# Mutating a minibinder against dynein light chain

The target is dynein light chain from Benincaseae.

Target sequence: MNLESRRTTNHPPPSIVKTESTDDRKPSSPSPLSKKIVIKSADMFTDMQKEAIDAAIAAFEKHSVEKDIAEQIKKEFDKNHGPTWHCIVGRNFGSYVTHETNHFVYFYLDQKAILLFKSG

Starting binder: QPPPPIRRVVVIFNFDDDEFLILLEFDDNGDLLLLRVYINGDRVPPKNVSVSSRTIRFDVEKDDIFFEIVLEFDDDGDELDVRVKATPLPQ

Predicted complex (target, then binder):
């Protein structure tokens, strides 16, 4: 679609694979899901970026509805780092947001975009 | 003496199959301090940058496509209109 648009959504990026070494004994059980993590942009310390990724992985394991995933990530960050955090989870969304210094990350977990930032 | 506050703005949109991520910083007078553009995660340099009252115009190139981009804010800064014109470049 080659038309001018207001606030459009994103296509998922390829390609960084998060791998885990999981147990002390490996029968030939497959690792059923490797999650790909691609950090698209960050204004955030590395430890907090890792925390955001881990929170997203945990939320996706527990919830299937994107709003519930976003809510869990937001609530965890409000608790651990103080209010007010905002989280958007989806595909092909547009955004127009402001954020505090060192409190912004935009990343993909597989084909899902996660926008997480503090404002207010 | 503390530095002036910086307003940090993030704009994300798709045009065709390309994801645009635009980072803006403004000082407390509303003057643009930073314009940074990524297409599909690749940083691209903006060219021909023109800033007027509530409008930021610039061009970027990627993969033999020339993009002309206009960001237009309303008077309150509550709404943003984004216009993109894509022109294939000769090969």
């Amino acid at each position: 679609m080659n038309l001018e648009s207001r606030r459009t959504t994103n296509h998922p990026p390829p390609s960084i694979v998060k791998t885990e070494s999981t147990d002390d004994r490996k029968p030939s059980s497959p690792s059923p899901l490797s999650k790909k993590i691609v950090i698209k942009s960050a204004d955030m310390f590395t430890d907090m970026q890792k925390e955001a990724i881990d929170a997203a992985i945990a939320a996706f394991e527990k919830h299937s509805v994107e709003k519930d995933i976003a809510e869990q990530i937001k609530k965890e960050f409000d608790k651990n780092h103080g209010p007010t955090w905002h989280c958007i989870v989806g595909r092909n969304f547009g955004s127009y947001v402001t954020h505090e210094t060192n409190h912004f990350v935009y990343f993909y977990l597989d084909q899902k975009a996660i926008l997480l930032f503090k404002s207010g | 003496q503390p530095p002036p506050p910086i307003r940090r703005v993030v704009v994300i949109f798709n045009f065709d199959d390309d994801e645009f991520l635009i980072l803006l910083e403004f000082d407390d007078n509303g003057d643009l301090l930073l314009l940074r553009v990524y297409i599909n995660g690749d940083r691209v340099p903006p060219k021909n940058v023109s800033v007027s009252s509530r409008t930021i115009r610039f061009d970027v190139e990627k993969d033999d496509i020339f993009f002309e981009i206009v960001l237009e804010f309303d008077d309150d800064g509550d709404e943003l209109d984004v216009r993109v014109k894509a022109t294939p470049l000769p090969q």

All structures and binding outcomes here are computed predictions, not experimental measurements.

## The binder's strands and the target's His99 and tyrosines

Trial 1 makes Phe13→Tyr/Val82→Leu in the binder. Phe13, on strand 1, rests against target Thr8, while Val82, on strand 7, grazes target Ser5 and Arg6. The pair is predicted to be tolerated without benefit, so the starting design remains the baseline. Tyr13 keeps its contact, and in a shifted pose binder Asn14 gains hydrogen bonds to target Phe93, Tyr106 and Tyr108. Binder Val9 loses target Thr98, however, so gains and losses may cancel.

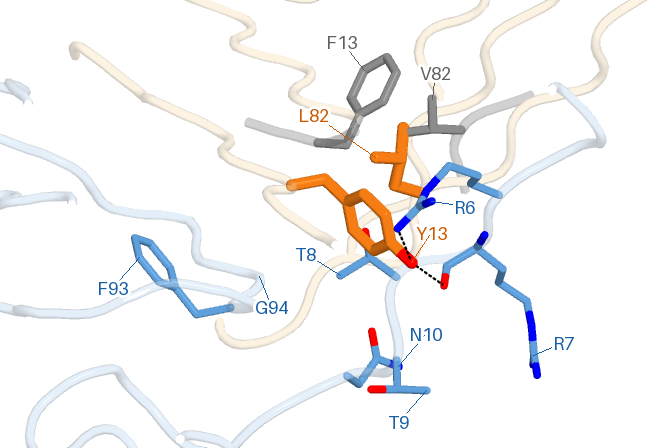
Phe13→Tyr/Val82→Leu near target Arg6, Thr8 and Phe93, with old side chains gray, new ones orange and target residues blue. Here and below, any dashes link polar atoms that lie close in one sampled model; the text goes by what most predictions agree on, which may be fewer bonds.

Trial 2 is Leu23→Arg on strand 2, where the leucine only brushes target Ser41. The variant is predicted to bind more tightly and becomes the baseline. Arg23 lies against target His99 and hydrogen-bonds to it, while a shift brings binder Leu21 onto target Ser41. A long side chain with a polar tip probably reaches a partner that leucine cannot use.

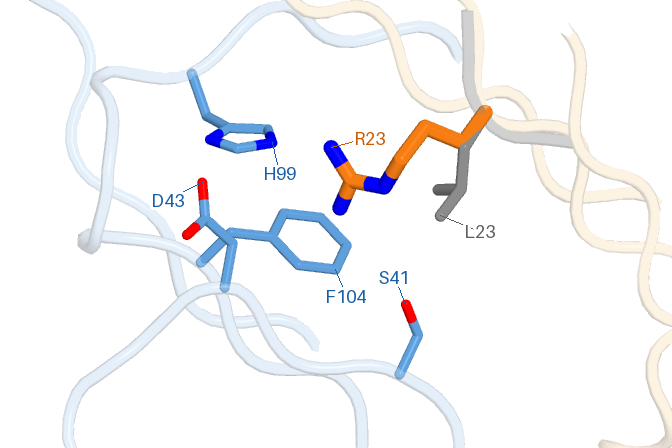
Leu23→Arg beside target Ser41 and His99, with the old binder laid onto the new pose.

Trial 3, Arg23→His, replaces the arginine bonded to target His99. It comes out behind in the prediction, and Arg23 stays. The binder can no longer be placed with confidence. Histidine can also form hydrogen bonds, but it is shorter and usually neutral, so reach or charge may matter here.

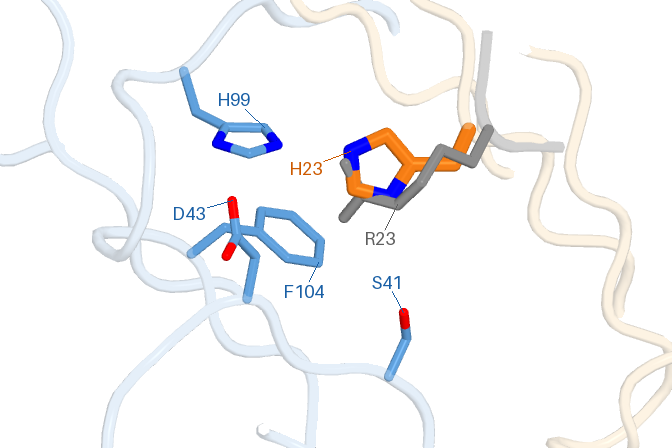
Arg23→His with target Ser41, Asp43, His99 and Phe104.

Trial 4 makes Glu25→Gln, further along strand 2, at a residue with no consistent target partner. The prediction is about level, and the baseline stands. The pose shifts, but glutamine finds no partner either, suggesting that this charge matters little to the interface.

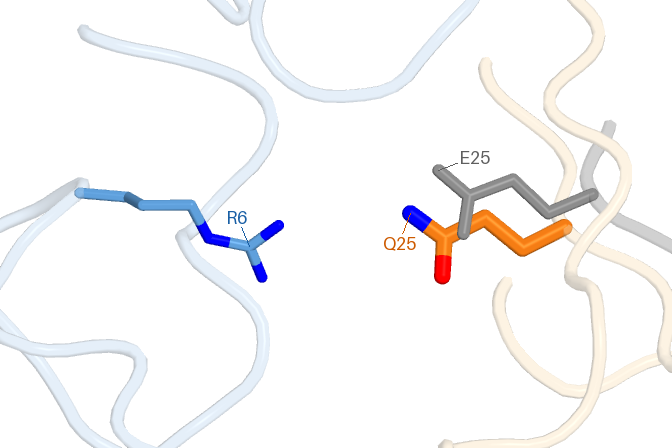
Glu25→Gln with target Arg6.

Trial 5 is Glu19→Val. This strand 2 glutamate lies against target Tyr106 and Tyr108 and hydrogen-bonds to both. The mutation is predicted to destabilize the complex and is dropped. No reliable pose emerges. A carboxylate is a good acceptor for tyrosine hydroxyls, and valine's nonpolar side chain cannot replace those bonds, which likely explains the loss.

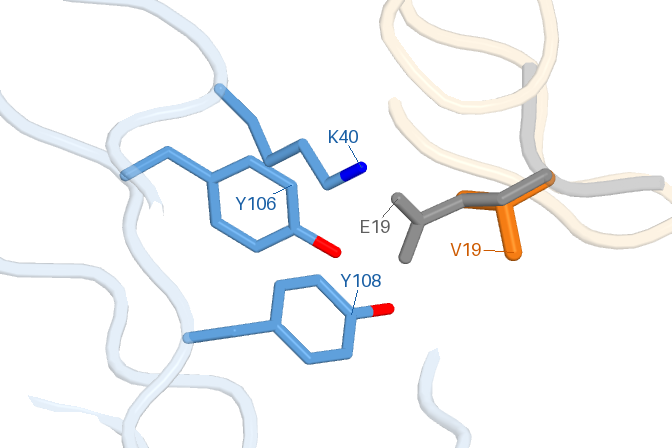
Glu19→Val near target Lys40, Tyr106 and Tyr108.

Trial 6 combines Val10→Lys/Glu19→Thr. Val10, on strand 1, pairs its backbone with target Val97 and touches target Phe104, while Glu19 holds the two tyrosines. The combination is predicted to be severely damaging and is not kept. The binder's placement becomes uncertain. Lysine may force a charge into a hydrophobic contact, and threonine may be too short to bridge the tyrosines, but their separate costs are unknown.

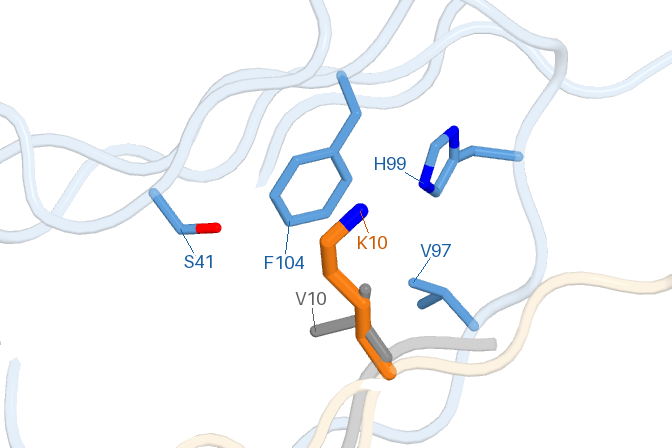
Val10→Lys near target Val97 and Phe104, with the variant laid onto the earlier design's pose.

## Around the turn between strands 1 and 2

Trial 7 makes Asn14→Pro/Asp18→Asn. Asn14 lightly touches target Asn92 and Phe93, and Asp18 has no lasting target contact. The pair is computed to be favorable, and both mutations enter the baseline. In a shifted pose, Pro14 settles against target Asn92, Asn18 stays unengaged, and binder Val9 loses target Thr98. Proline may stiffen the strand's end against this target loop, although removing the charge at position 18 could also contribute.

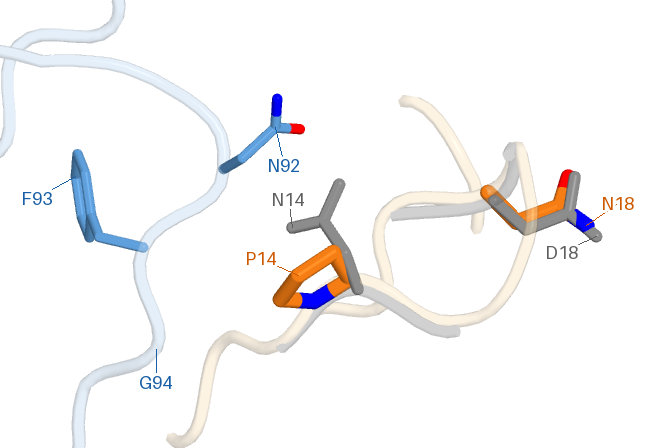
Asn14→Pro/Asp18→Asn with target Asn92, Phe93 and Gly94.

Trial 8 is Phe13→Tyr/Glu19→Tyr. Phe13 now skims target Phe93 and Gly94, and Glu19 still bonds to target Tyr106 and Tyr108. This variant is predicted to bind more weakly, leaving the baseline unchanged. Binder Tyr13 has no steady partner, and binder Tyr19 leans on target Lys40 and Tyr106 without either hydrogen bond. As the pose shifts, binder Pro14 gains target Phe93, but binder Asn40 loses a backbone hydrogen bond to target Lys40. Added aromatic contact seems a poor substitute for the lost bonds, though neither mutation is isolated.

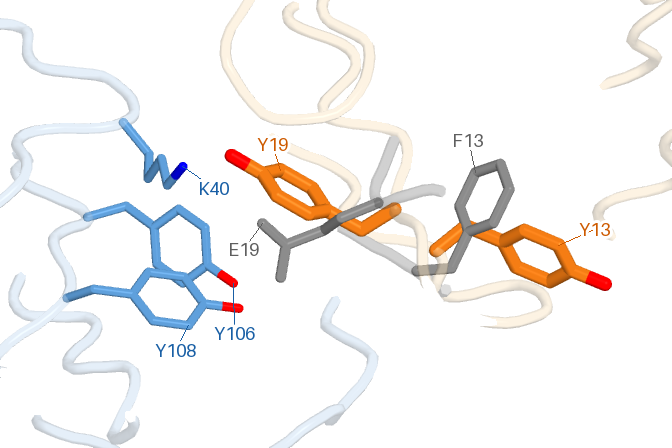
Phe13→Tyr/Glu19→Tyr with target Lys40, Tyr106 and Tyr108, the old binder laid onto the new pose.

## The surface around target Tyr96

Trial 9, Asp78→Glu, lengthens a binder loop residue at the fringe of target Tyr96. It is computed to be neutral and is not carried forward. Glutamate makes the same faint contact, so the extra methylene apparently reaches nothing useful.

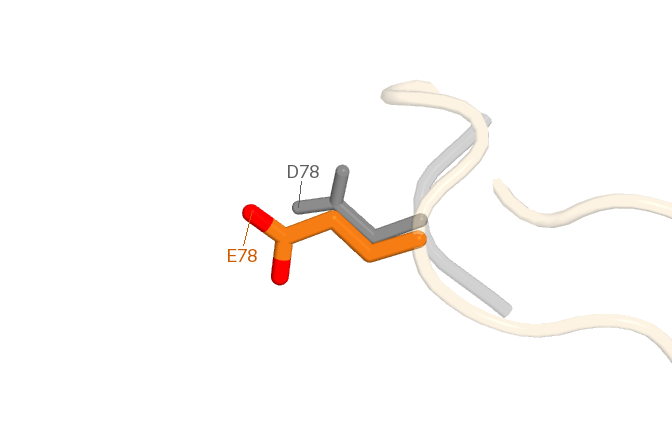
Asp78→Glu, with no target residue close enough to draw.

Trial 10 removes the neighboring charge with Glu79→Gln, at another residue that only grazes target Tyr96. It comes out about even in the prediction, so Glu79 stays. The pose shifts, yet the contact remains marginal. Both loop positions appear to accept conservative changes.

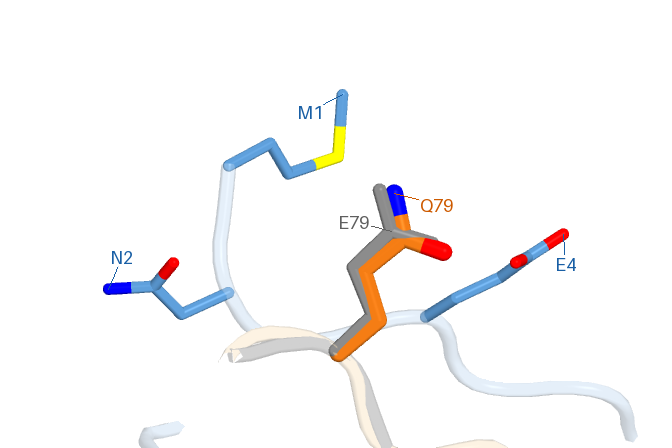
Glu79→Gln with target Met1, Asn2 and Glu4, the old binder laid onto the new pose.

Trial 11 is Val9→Phe, on strand 1, where the valine sits against target Tyr96. The mutation is predicted to destabilize the complex greatly and is discarded. In the shifted pose, Phe9 meets target Lys40 instead of Tyr96. The ring is probably too large for the space that valine fills.

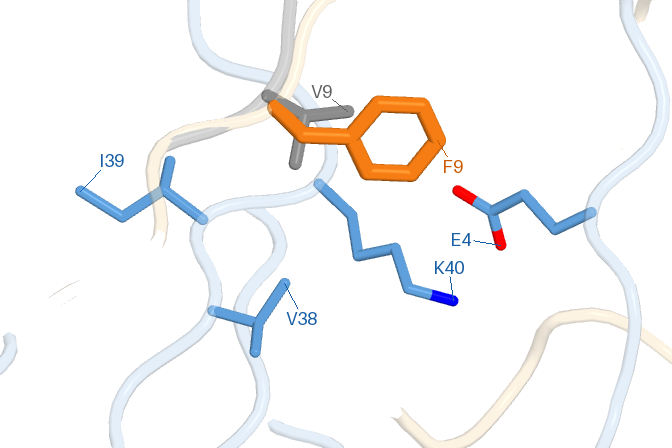
Val9→Phe near target Val38, Ile39 and Lys40, with the old binder laid onto the new pose.

## Contacts at target His99, Phe93 and Lys40

Trial 12 makes Arg23→Gln, changing the side chain that rests on target His99 and bonds to it. The variant comes out far behind in the prediction, and arginine is retained. No dependable binding arrangement is found. As with histidine, polarity alone seems insufficient without arginine's length or positive charge.

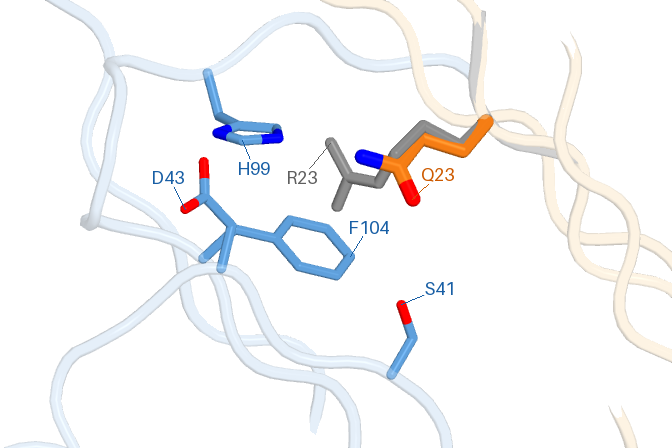
Arg23→Gln near target Asp43 and His99, with the variant laid onto the earlier design's pose.

Trial 13, Phe13→Trp, enlarges the ring that brushes target Phe93 and Gly94. It is predicted to be advantageous and joins the baseline. Trp13 itself has no consistent target contact, but neighboring Pro14 now also rests on target Phe93. The effect may be indirect. The same Pro14 contact appears in trial 8, so the contacts do not fully explain the gain.

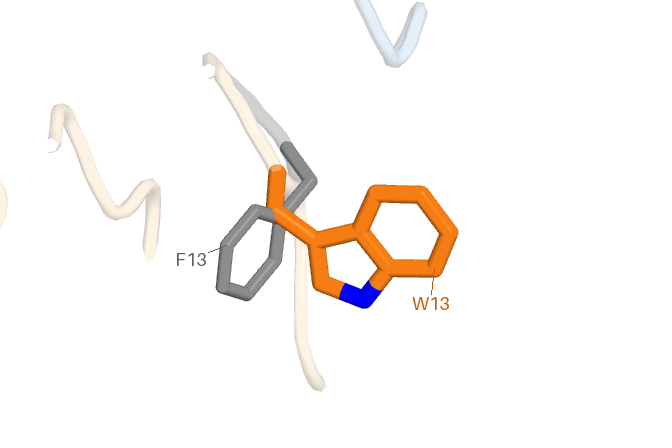
Phe13→Trp, with the old binder laid onto the new pose and no target residue close enough to draw.

Trial 14 combines Arg8→Tyr/Glu19→Arg. Arg8, on strand 1, pairs its backbone with target His99, hydrogen-bonds to target Thr101 and lies against both. Glu19 bridges target Tyr106 and Tyr108. The pair is computed to be highly unfavorable and is dropped. The binder adopts a different pose, in which neither new residue steadily engages the target. Disturbing two polar anchors at once likely undoes the original arrangement.

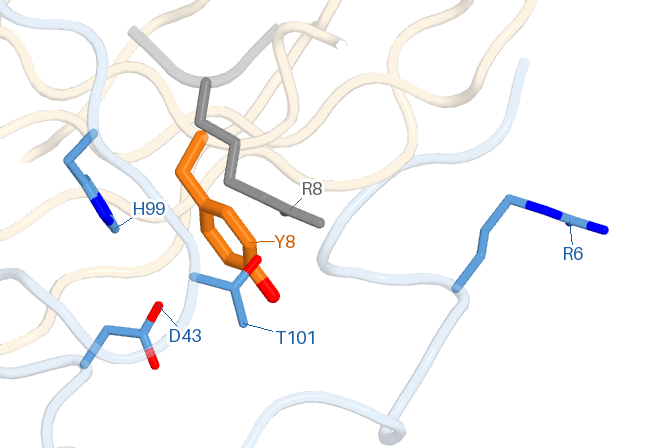
Arg8→Tyr with target Arg6, Asp43, His99 and Thr101.

Trial 15 is Gly41→Asp, in a binder loop that only just reaches target Lys40. The mutation is predicted to stabilize the complex and is carried into the baseline. With a shift in pose, Asp41 forms a salt bridge to that lysine. The likely benefit is a complementary charge where glycine offers no side chain.

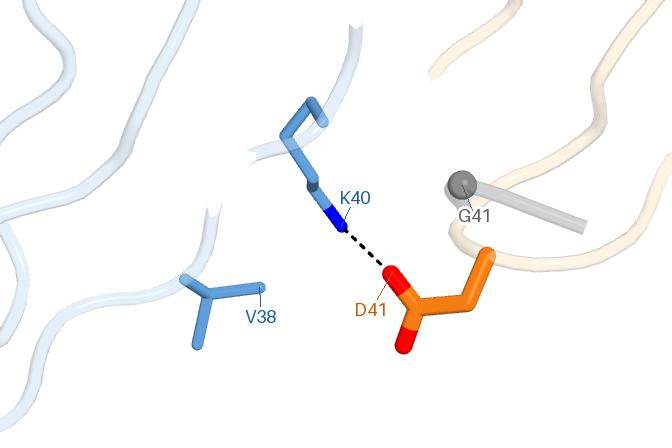
Gly41→Asp beside target Val38 and Lys40.

## Strand 1 along target Ser95 to Thr101

Trial 16 makes Arg8→Leu/Ile12→Asp. Arg8 engages target His99 and Thr101, while Ile12 pairs its backbone with target Ser95 and nestles among that residue and target Tyr106 and Leu115. The variant is predicted to bind far more weakly and is set aside. It yields no trustworthy pose. Burying aspartate in a largely hydrophobic site is probably costly, and leucine lacks arginine's polar tip, but either mutation could dominate.

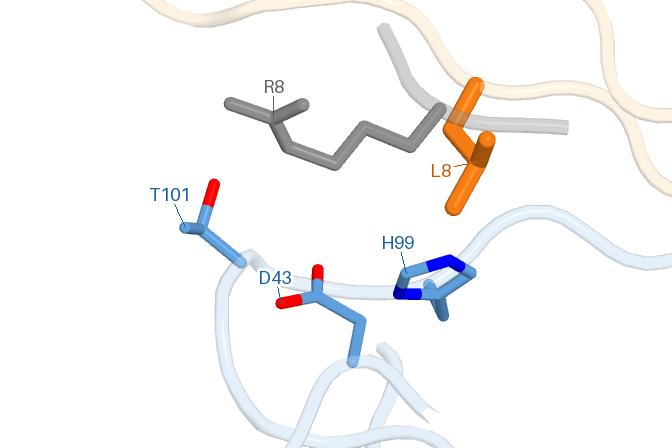
Arg8→Leu near target Asp43, His99 and Thr101, with the variant laid onto the earlier design's pose.

Trial 17 is Arg8→His/Glu19→Asn, altering the binder's partner for target His99 and Thr101 and its bridge between target Tyr106 and Tyr108. It comes out far behind in the prediction, and the baseline holds. His8 preserves the contacts of Arg8, whereas Asn19 keeps only a hydrogen bond to Tyr106. The pose shifts, pressing binder Pro14 against target Gly94 and binder Asp41 against target Lys40. The broken tyrosine bridge is a plausible cause, consistent with trial 5, though losing arginine's charge may also count.

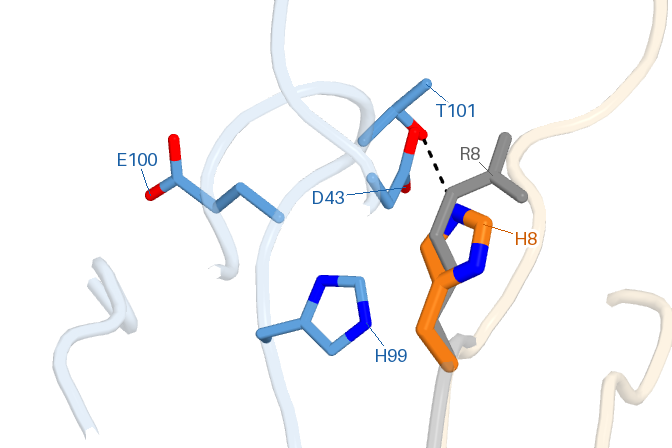
Arg8→His near target His99, Glu100 and Thr101, with the old binder laid onto the new pose.

## The interface as a whole

The best design comes from trial 15 and carries Phe13→Trp/Asn14→Pro/Asp18→Asn/Leu23→Arg/Gly41→Asp. It comes out far ahead of the start in the prediction, with a confidently modelled interface.

Final binder: QPPPPIRRVVVIWPFDDNEFLIRLEFDDNGDLLLLRVYINDDRVPPKNVSVSSRTIRFDVEKDDIFFEIVLEFDDDGDELDVRVKATPLPQ

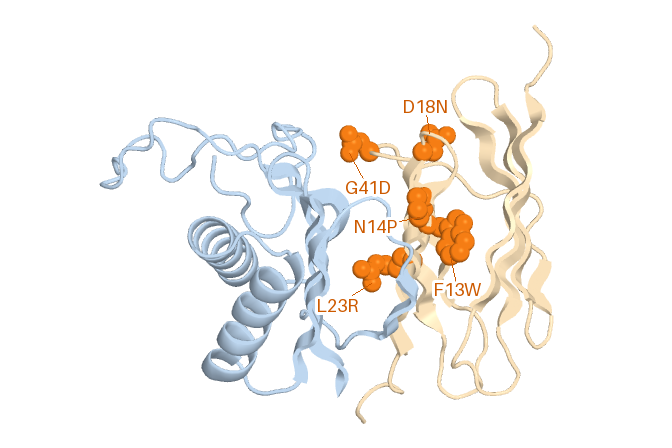
The final complex, with the target pale blue, the binder pale orange and side chains that differ from the start as orange spheres.

The predictions favor a binder that extends the target's sheet, pairing the backbones of binder positions 8, 10 and 12 with target His99, Val97 and Ser95. Compact hydrophobic side chains suit this strand: Val9 on target Tyr96, Val10 on target Phe104, and Ile12 against target Tyr106 and Leu115. Binder Arg7 and Arg8 cover target Thr98 and Thr101 at one end, and Pro14 meets target Asn92 and Phe93 at the other, with tryptophan preferred beside it at 13. Binder Phe73, Leu80 and the Gly77 backbone also surround target Tyr96, while binder Leu21 covers target Ser41 and Tyr106.

Around that core, the predictions favor polar groups with suitable reach: glutamate at 19 for target Tyr106 and Tyr108, arginine at 23 for target His99, and aspartate at 41 for target Lys40. They argue against a bulky ring at 9, shorter polar residues at 23 and giving up the carboxylate at 19. Charges at 10 or 12 and replacements for Arg8 also look risky, though that evidence comes only from paired mutations. Conservative changes at the peripheral positions 25, 78 and 79 are predicted to make little difference.